Q: The target is a ParB N-terminal domain-containing protein from Sulfolobaceae.

Target sequence: MNALIPHEDIDTSNLIKVAEQFKVTIRIKPIIADKNTFIIIDGHHRFNVLKNLGYKKIPVILIDYYSPEINVNKWYHKIPYNSLSIAVLDKFFSNEGDICIRIYNKEVCESTLYNLLWRLESYEKFLSTRLNLNVQKTPNKDGIEPPDISKEDVIRITEEGKVFPPKTTRHTYKFFIPEISLSIR

Starting binder: MRRRRRRRRRARREAERIWRELVEKIRKRAPDGKIRPAEFDDDGSLRMWLELSDGRWIELRMFDNP

Co-folded model of the target and the binder:
């Protein structure tokens, strides 16, 4: 049996939002996955909603991930300036290694892309939950610029049995995928 | 009646309905798009292909949820 392989973790609030929207409309875009590896390209939350609701068949569009019609872009992380958030920054990063980003005119580094991305996620979770600061991920070039992520990076992380944080990759594609109605559970 | 055969017919009808819905919506957005005839197997899996702008095909497949 071929199973779909996630490359990103689930954000609980977004999962709830997607589930509530689907329960009202009974419409959902098919999951997009690589035809060679079955890695989910787009639709991690939609996939989990359908699984959790017990749908026996899940619609998936298979495409060659290396198609030039698929691009891997990034989300920019907008974090409010705050002296307290700056003061705690060093608690979240090891500063070992050469994969670096800039936060508040400070440089933070890790030895692997995986560690950098997850430590950044932990820092931002602390800001939003403990400091009540609004952290936004936006397609516009505004805020923290994370490292570039290639299609090879996505494949490699799944081969290691790992996932990136939610909203790490922003896949864009040139083909139209409509929502479909699912009448059989 | 055998449960396995009844489930296959139900799944096949749902796949055919989904196919019709997809074709209708794709044609509304891209009336010149090429669509190859759908293939259905006995377990209700749907395979259909839509030609992309670069001449490549994408496949819709219904995956089992274990």
């Amino acid at each position: 049996m071929n199973a779909l392989i996630p490359h990103e973790d689930i954000d609980t609030s977004n999962l709830i939002k997607v589930a509530e929207q689907f329960k009202v409309t009974i419409r959902i875009k098919p999951i997009i996955a690589d035809k060679n590896t079955f890695i989910i390209i787009d639709g991690h939350h939609r996939f989990n909603v359908l699984k959790n609701l017990g749908y026996k068949k899940i619609p998936v569009i298979l495409i060659d991930y290396y198609s030039p019609e698929i691009n891997v872009n990034k989300w920019y992380h907008k974090i409010p300036y705050n002296s307290l958030s700056i003061a705690v920054l060093d608690k979240f990063f090891s500063n070992e290694g050469d994969i670096c980003i800039r936060i508040y005119n400070k440089e933070v580094c890790e030895s692997t892309l995986y560690n950098l991305l997850w430590r950044l996620e932990s820092y931002e979770k602390f800001l939003s939950t403990r400091l009540n600061l609004n952290v936004q991920k936006t397609p516009n070039k505004d805020g923290i610029e994370p490292p570039d992520i290639s299609k090879e990076d996505v494949i490699r992380i799944t081969e290691e049995g790992k996932v990136f944080p939610p909203k790490t990759t922003r896949h864009t594609y040139k083909f139209f995928i409509p929502e479909i109605s699912l009448s059989i559970r | 009646m055998r449960r396995r055969r009844r489930r296959r017919r139900r799944a096949r009808r749902e796949a055919e309905r989904i196919w019709r819905e997809l074709v209708e919506k794709i044609r509304k957005r891209a009336p010149d798009g090429k669509i190859r005839p759908a293939e259905f197997d006995d377990d209700g899996s749907l395979r259909m292909w839509l030609e992309l702008s670069d001449g490549r095909w994408i496949e819709l497949r219904m995956f089992d949820n274990p």

A: All structures and binding outcomes here are computed predictions, not measurements.

Q: The first replacement is L60M, in the binder's third strand, where Leu60 rests against the target's Pro30 and Pro59. What happens?

A: It is predicted to be harmless, with no real gain, so the starting design remains the baseline. Methionine keeps Pro59 and trades Pro30 for the target's Ile61. One flexible hydrophobic side chain seems to serve about as well as another.

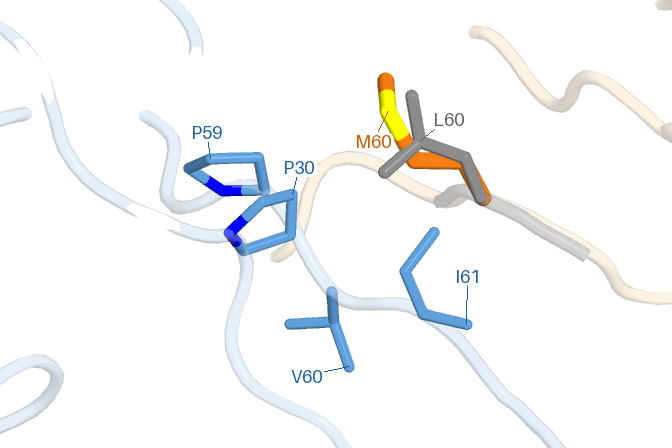
L60M beside the target's Pro30, Pro59 and Ile61, with the old side chain gray, the new one orange and target residues blue. Only one of the repeated predictions is pictured each time, with dashes for its possible hydrogen bonds; a bond that most other predictions lack is treated as absent in the text.

Q: Binder Gly33, in the loop after the helix, has no steady contact with the target. What does G33Q do?

A: The modelled interaction gets stronger, and this becomes the baseline. Gln33 lies against the target's Phe176 and hydrogen-bonds to its backbone, while binder Ile26 and Ala30 also meet that ring. Glutamine probably helps by supplying both a surface and a polar tip where glycine has no side chain.

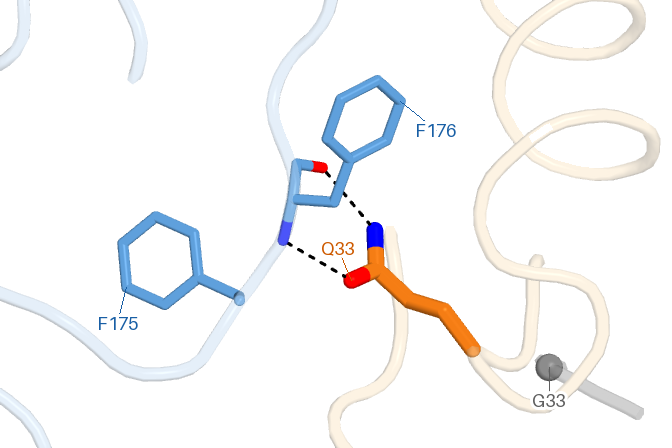
G33Q near the target's Phe175 and Phe176.

Q: E14D and E21T both fall in the binder's helix. Glu14 hydrogen-bonds to the target's Ser183 and touches Ile184; Glu21 hydrogen-bonds to Ser181 and touches Ile180. How does the pair fare?

A: Computed binding goes down, and the baseline stays. Neither new residue holds a steady target contact. Both are probably too short to reach across, though their separate costs are unknown.

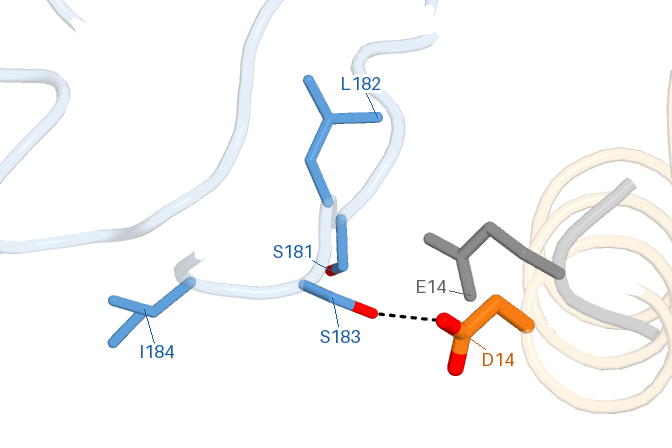
E14D opposite the target's Ser181 through Ile184.

Q: Phe63, in the binder's third strand, contacts the target's Leu4, Val60 and Leu62 and makes a backbone hydrogen bond with Ile58. What about F63L?

A: The prediction is essentially unchanged, so phenylalanine stays. Leucine keeps the backbone bond and Val60, and meets the target's Phe38 instead of Leu4 and Leu62. This hydrophobic patch apparently does not require a ring.

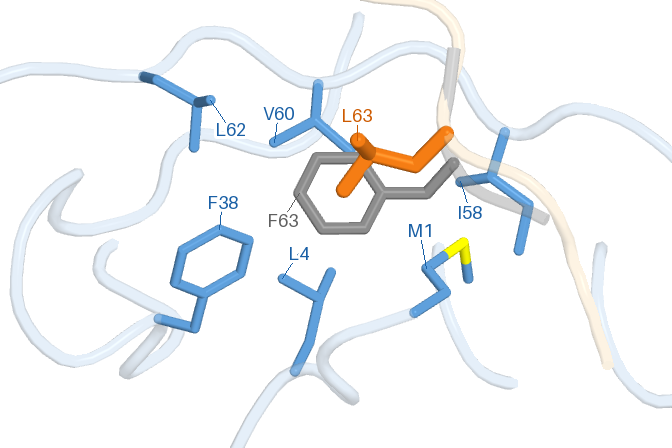
F63L among the target's Leu4, Phe38, Ile58, Val60 and Leu62.

Q: Suppose Q33L comes with F63K, replacing the binder's glutamine at target Phe176 and its phenylalanine in that hydrophobic patch?

A: That variant is predicted to bind worse and is dropped. Leu33 has no steady target contact. Lys63 hydrogen-bonds to the backbone of the target's Asn2, but brings a charge near Leu4, Phe38 and Val60. Either the lost hold on Phe176 or that charge could be responsible.

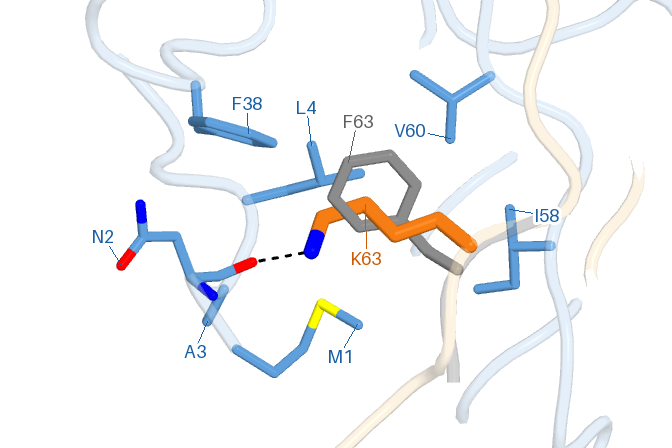
F63K with the target's Asn2, Leu4, Phe38 and Val60.

Q: Binder Glu59, also in the third strand, meets the target only through backbone hydrogen bonding with Leu62. How does E59Y compare?

A: It comes out behind in the prediction, leaving the baseline in place. Tyrosine preserves the backbone pairing and adds contact with the target's Leu62, so the contacts do not explain the loss.

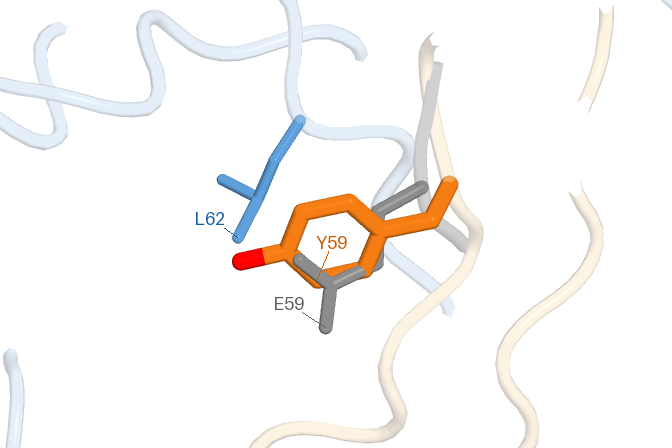
E59Y next to the target's Leu62.

Q: Binder Arg29, at the helix's end, touches the target's Phe176, and Leu52, in the second strand, touches Glu69 and Phe175. What follows from R29S with L52A?

A: Computed binding goes up sharply, and both enter the baseline. Ser29 still touches Phe176, while Ala52 keeps Glu69 and loses Phe175. No new contact accounts for the gain. Smaller side chains might relieve crowding, but neither replacement can be credited alone.

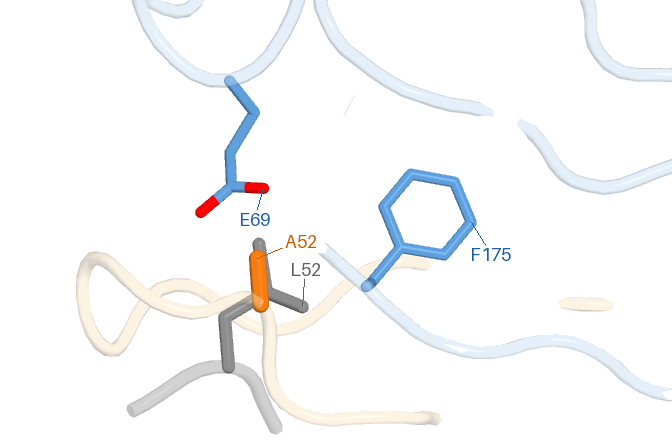
L52A beside the target's Glu69 and Phe175.

Q: Next are E59D and F63Y. Binder Glu59 pairs with target Leu62, and Phe63 now contacts Leu4, Phe38, Val60 and Leu62. What is the result?

A: The modelled interaction gets much weaker, and neither is kept. Backbone pairing survives at both positions. Tyr63 reaches the target's Met1 and hydrogen-bonds to the Asn2 backbone, but leaves Phe38 and Leu62. Its hydroxyl may pull the ring off the patch, and Asp59 may contribute too.

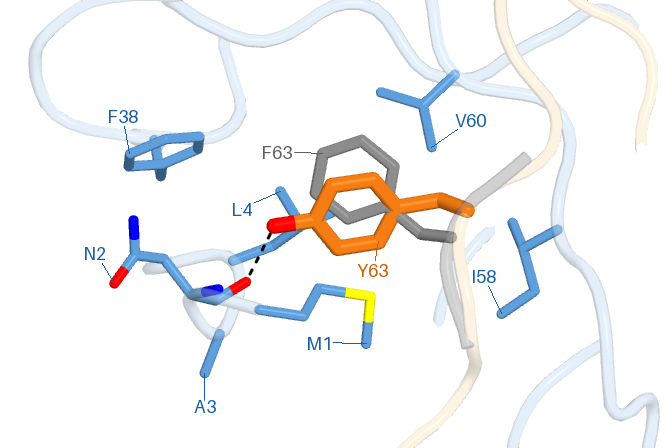
F63Y among the target's Met1, Asn2, Leu4, Phe38 and Val60.

Q: What about S53A with N65S, both in binder loops? Ser53 hydrogen-bonds to the target's Glu69 and touches Lys174. Asn65 hydrogen-bonds to the backbone of Tyr55 and Lys56 and also touches Lys51 and Ile58.

A: Together they are predicted to be harmful, so the baseline holds. Ala53 retains its backbone bond to Glu69 but has no hydroxyl for the side-chain bond. Ser65 keeps its hydrogen bonds while losing close contact with Lys51 and the body of Tyr55. Either loss might matter.

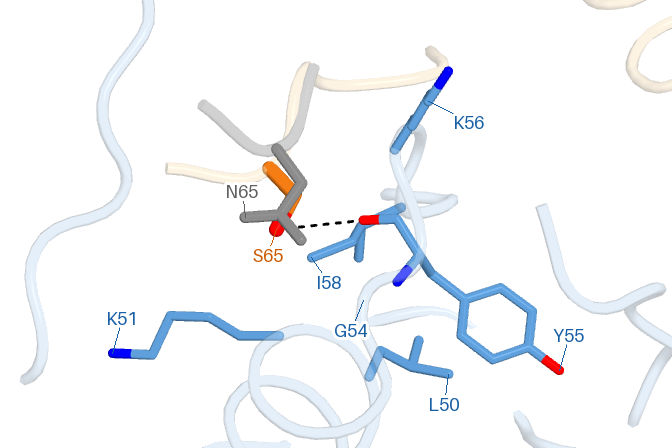
N65S near the target's Lys51, Tyr55, Lys56 and Ile58.

Q: Ile26 in the binder's helix lies against the target's Phe176 and Pro178, and Asp64 in its third strand forms a salt bridge with Lys57. How do I26L and D64N do?

A: The pair falls behind in the prediction and is set aside. Leu26 keeps the same partners, while Asn64 offers Lys57 only a neutral hydrogen bond. Losing the charge pairing is a plausible cause, though leucine's different shape could also count.

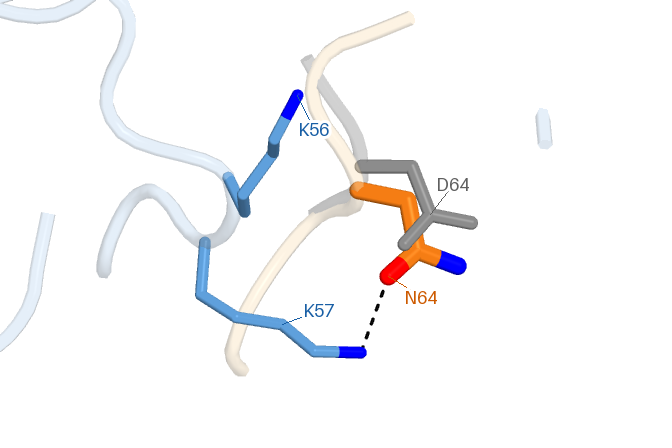
D64N beside the target's Lys56 and Lys57.

Q: Now S45Y comes with N65S. Ser45, in the binder's second strand, hydrogen-bonds to the target's Lys57, and Asn65 again sits along Lys51, Tyr55, Lys56 and Ile58. What happens?

A: This variant is predicted to bind better and becomes the baseline. Tyr45 lies against Lys57, although binder Asp43 loses its salt bridge to that lysine. Ser65 behaves as before. An aromatic ring suits lysine's long carbon chain and positive tip, which may explain the gain. Still, N65S has now appeared in both a gain and a loss, and neither replacement is tested alone.

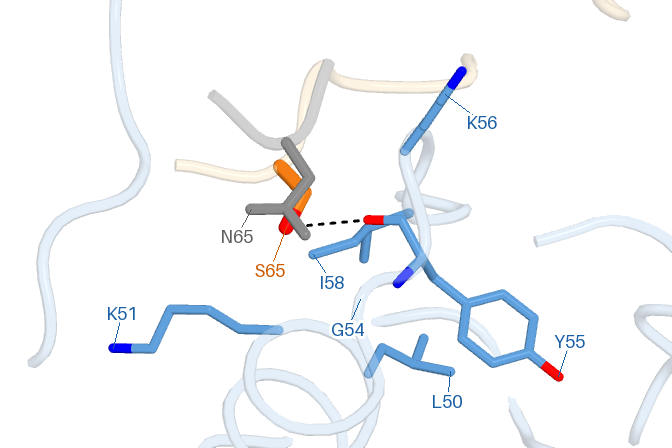
N65S alongside the target's Lys51, Tyr55, Lys56 and Ile58.

Q: Binder Pro66, the last residue, touches Phe47 and Lys51 in a target helix, while Glu59 pairs with target Leu62. What do E59Y and P66N do?

A: Computed binding drops steeply, and both are discarded. Tyr59 again touches Leu62, and Asn66 has no steady contact. Proline's rigid, nonpolar ring may suit Phe47 better, but E59Y has already been unfavorable by itself.

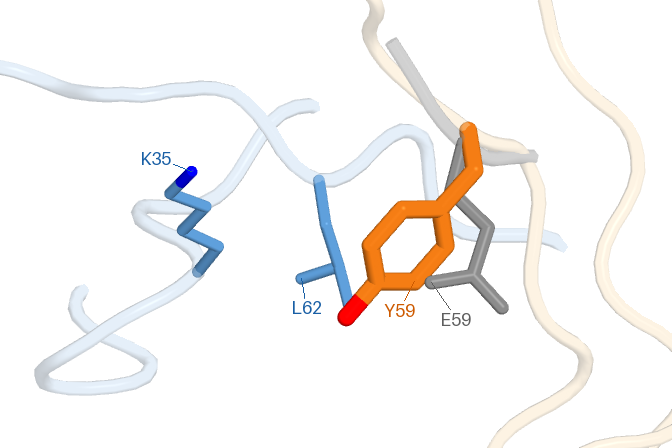
E59Y with the target's Lys35 and Leu62.

Q: And E59Y with L60F? Beside Glu59 and its pairing with target Leu62, binder Leu60 currently touches the target's Ile61.

A: The variant is predicted to bind much worse, so the baseline stands. Tyr59 adds contact with Leu62 and Phe60 with the target's Pro59, while binder Arg10 and Glu14 lose contact with target Ile184. The extra bulk might disturb the helix's seating, but phenylalanine's share is unclear.

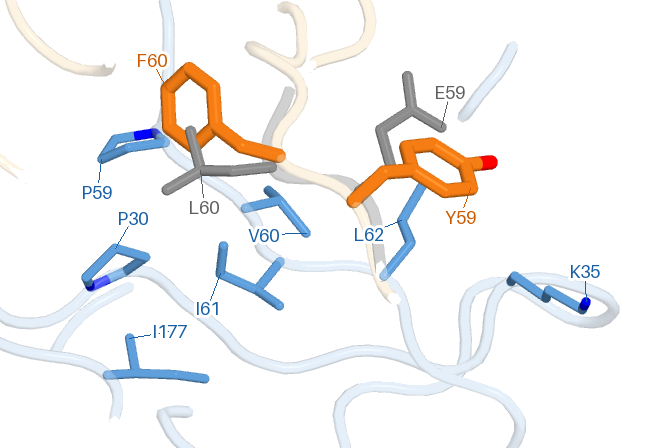
L60F and E59Y near the target's Pro30, Lys35, Pro59, Ile61 and Leu62.

Q: What does E59Y do alone on this baseline, with binder Glu59 still making only its backbone link to target Leu62?

A: It is predicted to be very harmful and is not kept. Tyrosine touches Leu62, but binder Tyr45 loses target Lys57, and the helix loses some contact with Ser181 and Ser183. The cause is uncertain, yet this replacement alone could account for the large losses in both preceding pairs.

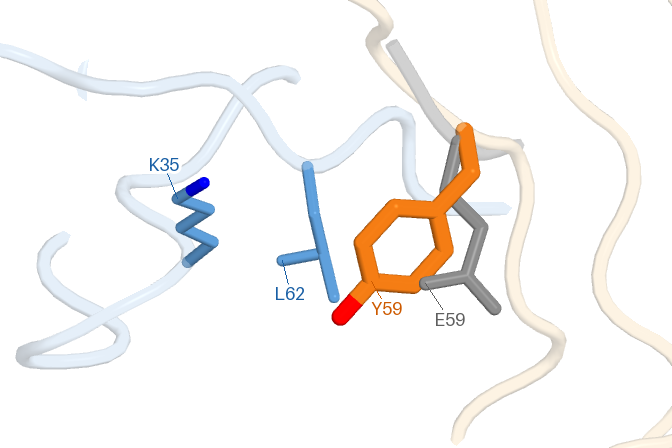
E59Y shown with the target's Lys35 and Leu62.

Q: E59D shortens that same binder residue opposite target Leu62 while keeping its charge. How does it compare?

A: The modelled interaction gets weaker, so glutamate stays. The backbone pairing remains, and the contacts show no reason for the decline. Negative charge alone appears insufficient; glutamate's length, or its greater compatibility with a strand than aspartate's, may matter.

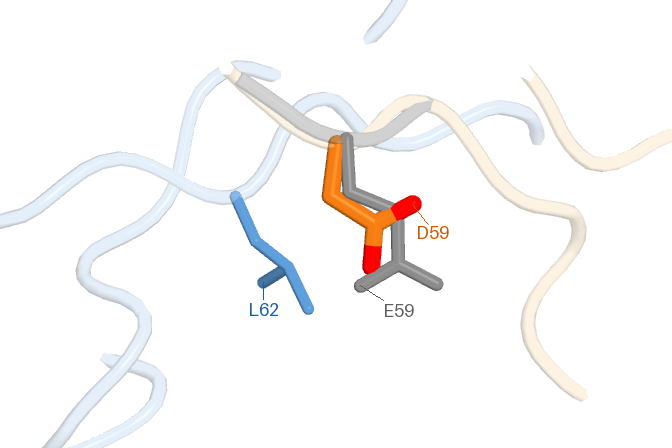
E59D next to the target's Leu62.

Q: Ile18 in the binder's helix touches the target's Ile180, and Asp64 has its salt bridge with Lys57. What comes of I18G with D64M?

A: They come out far behind in the prediction and are dropped. The binder shifts position, Gly18 has no steady contact, and binder Glu14 loses its backbone bond to target Ser183. Met64 touches Lys57 without pairing charges. Glycine removes a hydrophobic contact and tends to destabilize helices, so both replacements plausibly cost something.

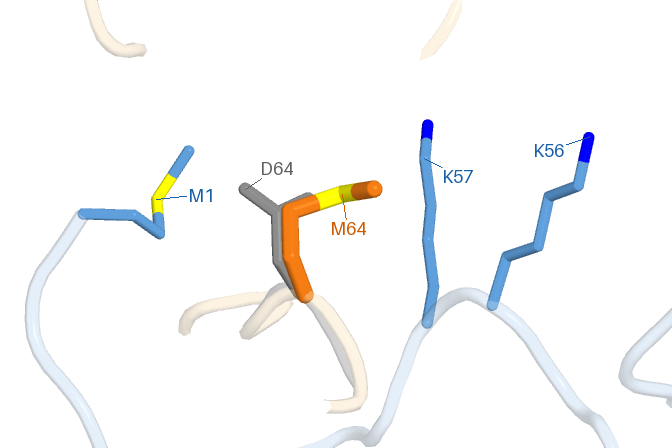
D64M near the target's Met1, Lys56 and Lys57.

Q: Binder Ser29 touches the target's Phe176, and Phe63 contacts Leu4, Phe38, Val60 and Leu62. What about S29N with F63L?

A: Computed binding stays about level, and the baseline is retained. Asn29 keeps Phe176, while Leu63 keeps Phe38, Val60 and the backbone bond to target Ile58. Both positions seem to tolerate these conservative replacements.

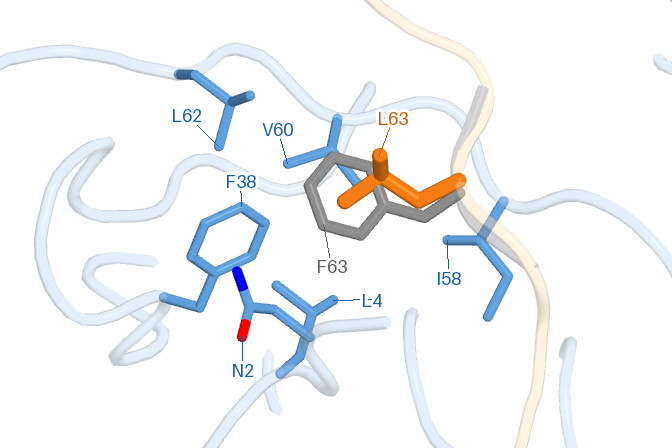
F63L surrounded by the target's Leu4, Phe38, Ile58, Val60 and Leu62.

Q: Which design is best overall?

A: The baseline carrying R29S, G33Q, S45Y, L52A and N65S. It is predicted to bind far better than the start, with a confidently modelled interface.

Final binder: MRRRRRRRRRARREAERIWRELVEKIRKSAPDQKIRPAEFDDDGYLRMWLEASDGRWIELRMFDSP

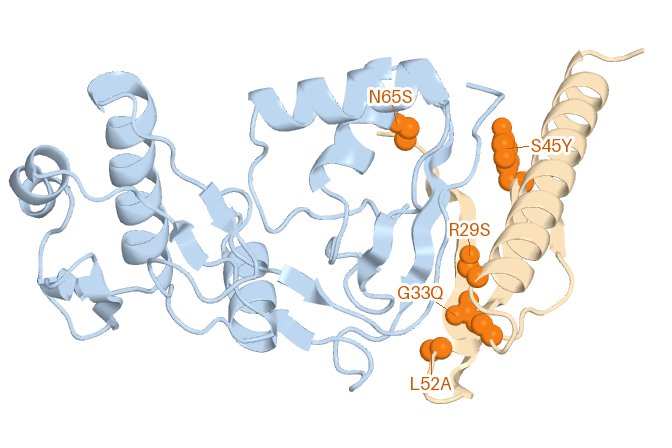
The final complex, with the target pale blue, the binder pale orange and side chains that differ from the start as orange spheres.

Q: What does this target want from a binder?

A: The predictions favor a binder strand paired with the target's Ile58 through Leu62, and a helix lying along its Phe176 through Ile184.

On the strand, they favor glutamate at binder position 59, leucine or methionine at 60, and phenylalanine or leucine at 63. Target Lys57 is well served in the model by Asp64 and Tyr45, with Pro66 reaching Phe47 nearby.

On the helix, the best model uses long glutamates at 14 and 21 to reach target Ser183 and Ser181, and hydrophobic residues at 18, 22 and 26 against Ile180, Pro178 and Phe176. Beyond it, glutamine at 33 is favored for contacting Phe176 and its backbone. Small residues at 29 and 52 are favored as a pair, and Ser53 supplies a hydroxyl to target Glu69.

The clearest things to avoid are tyrosine and aspartate at 59, each predicted to be harmful alone. Paired replacements also caution against shortening the helix glutamates, placing glycine at 18, adding a polar tip at 63 or removing the charge at 64. Extra contact by itself does not assure better predicted binding.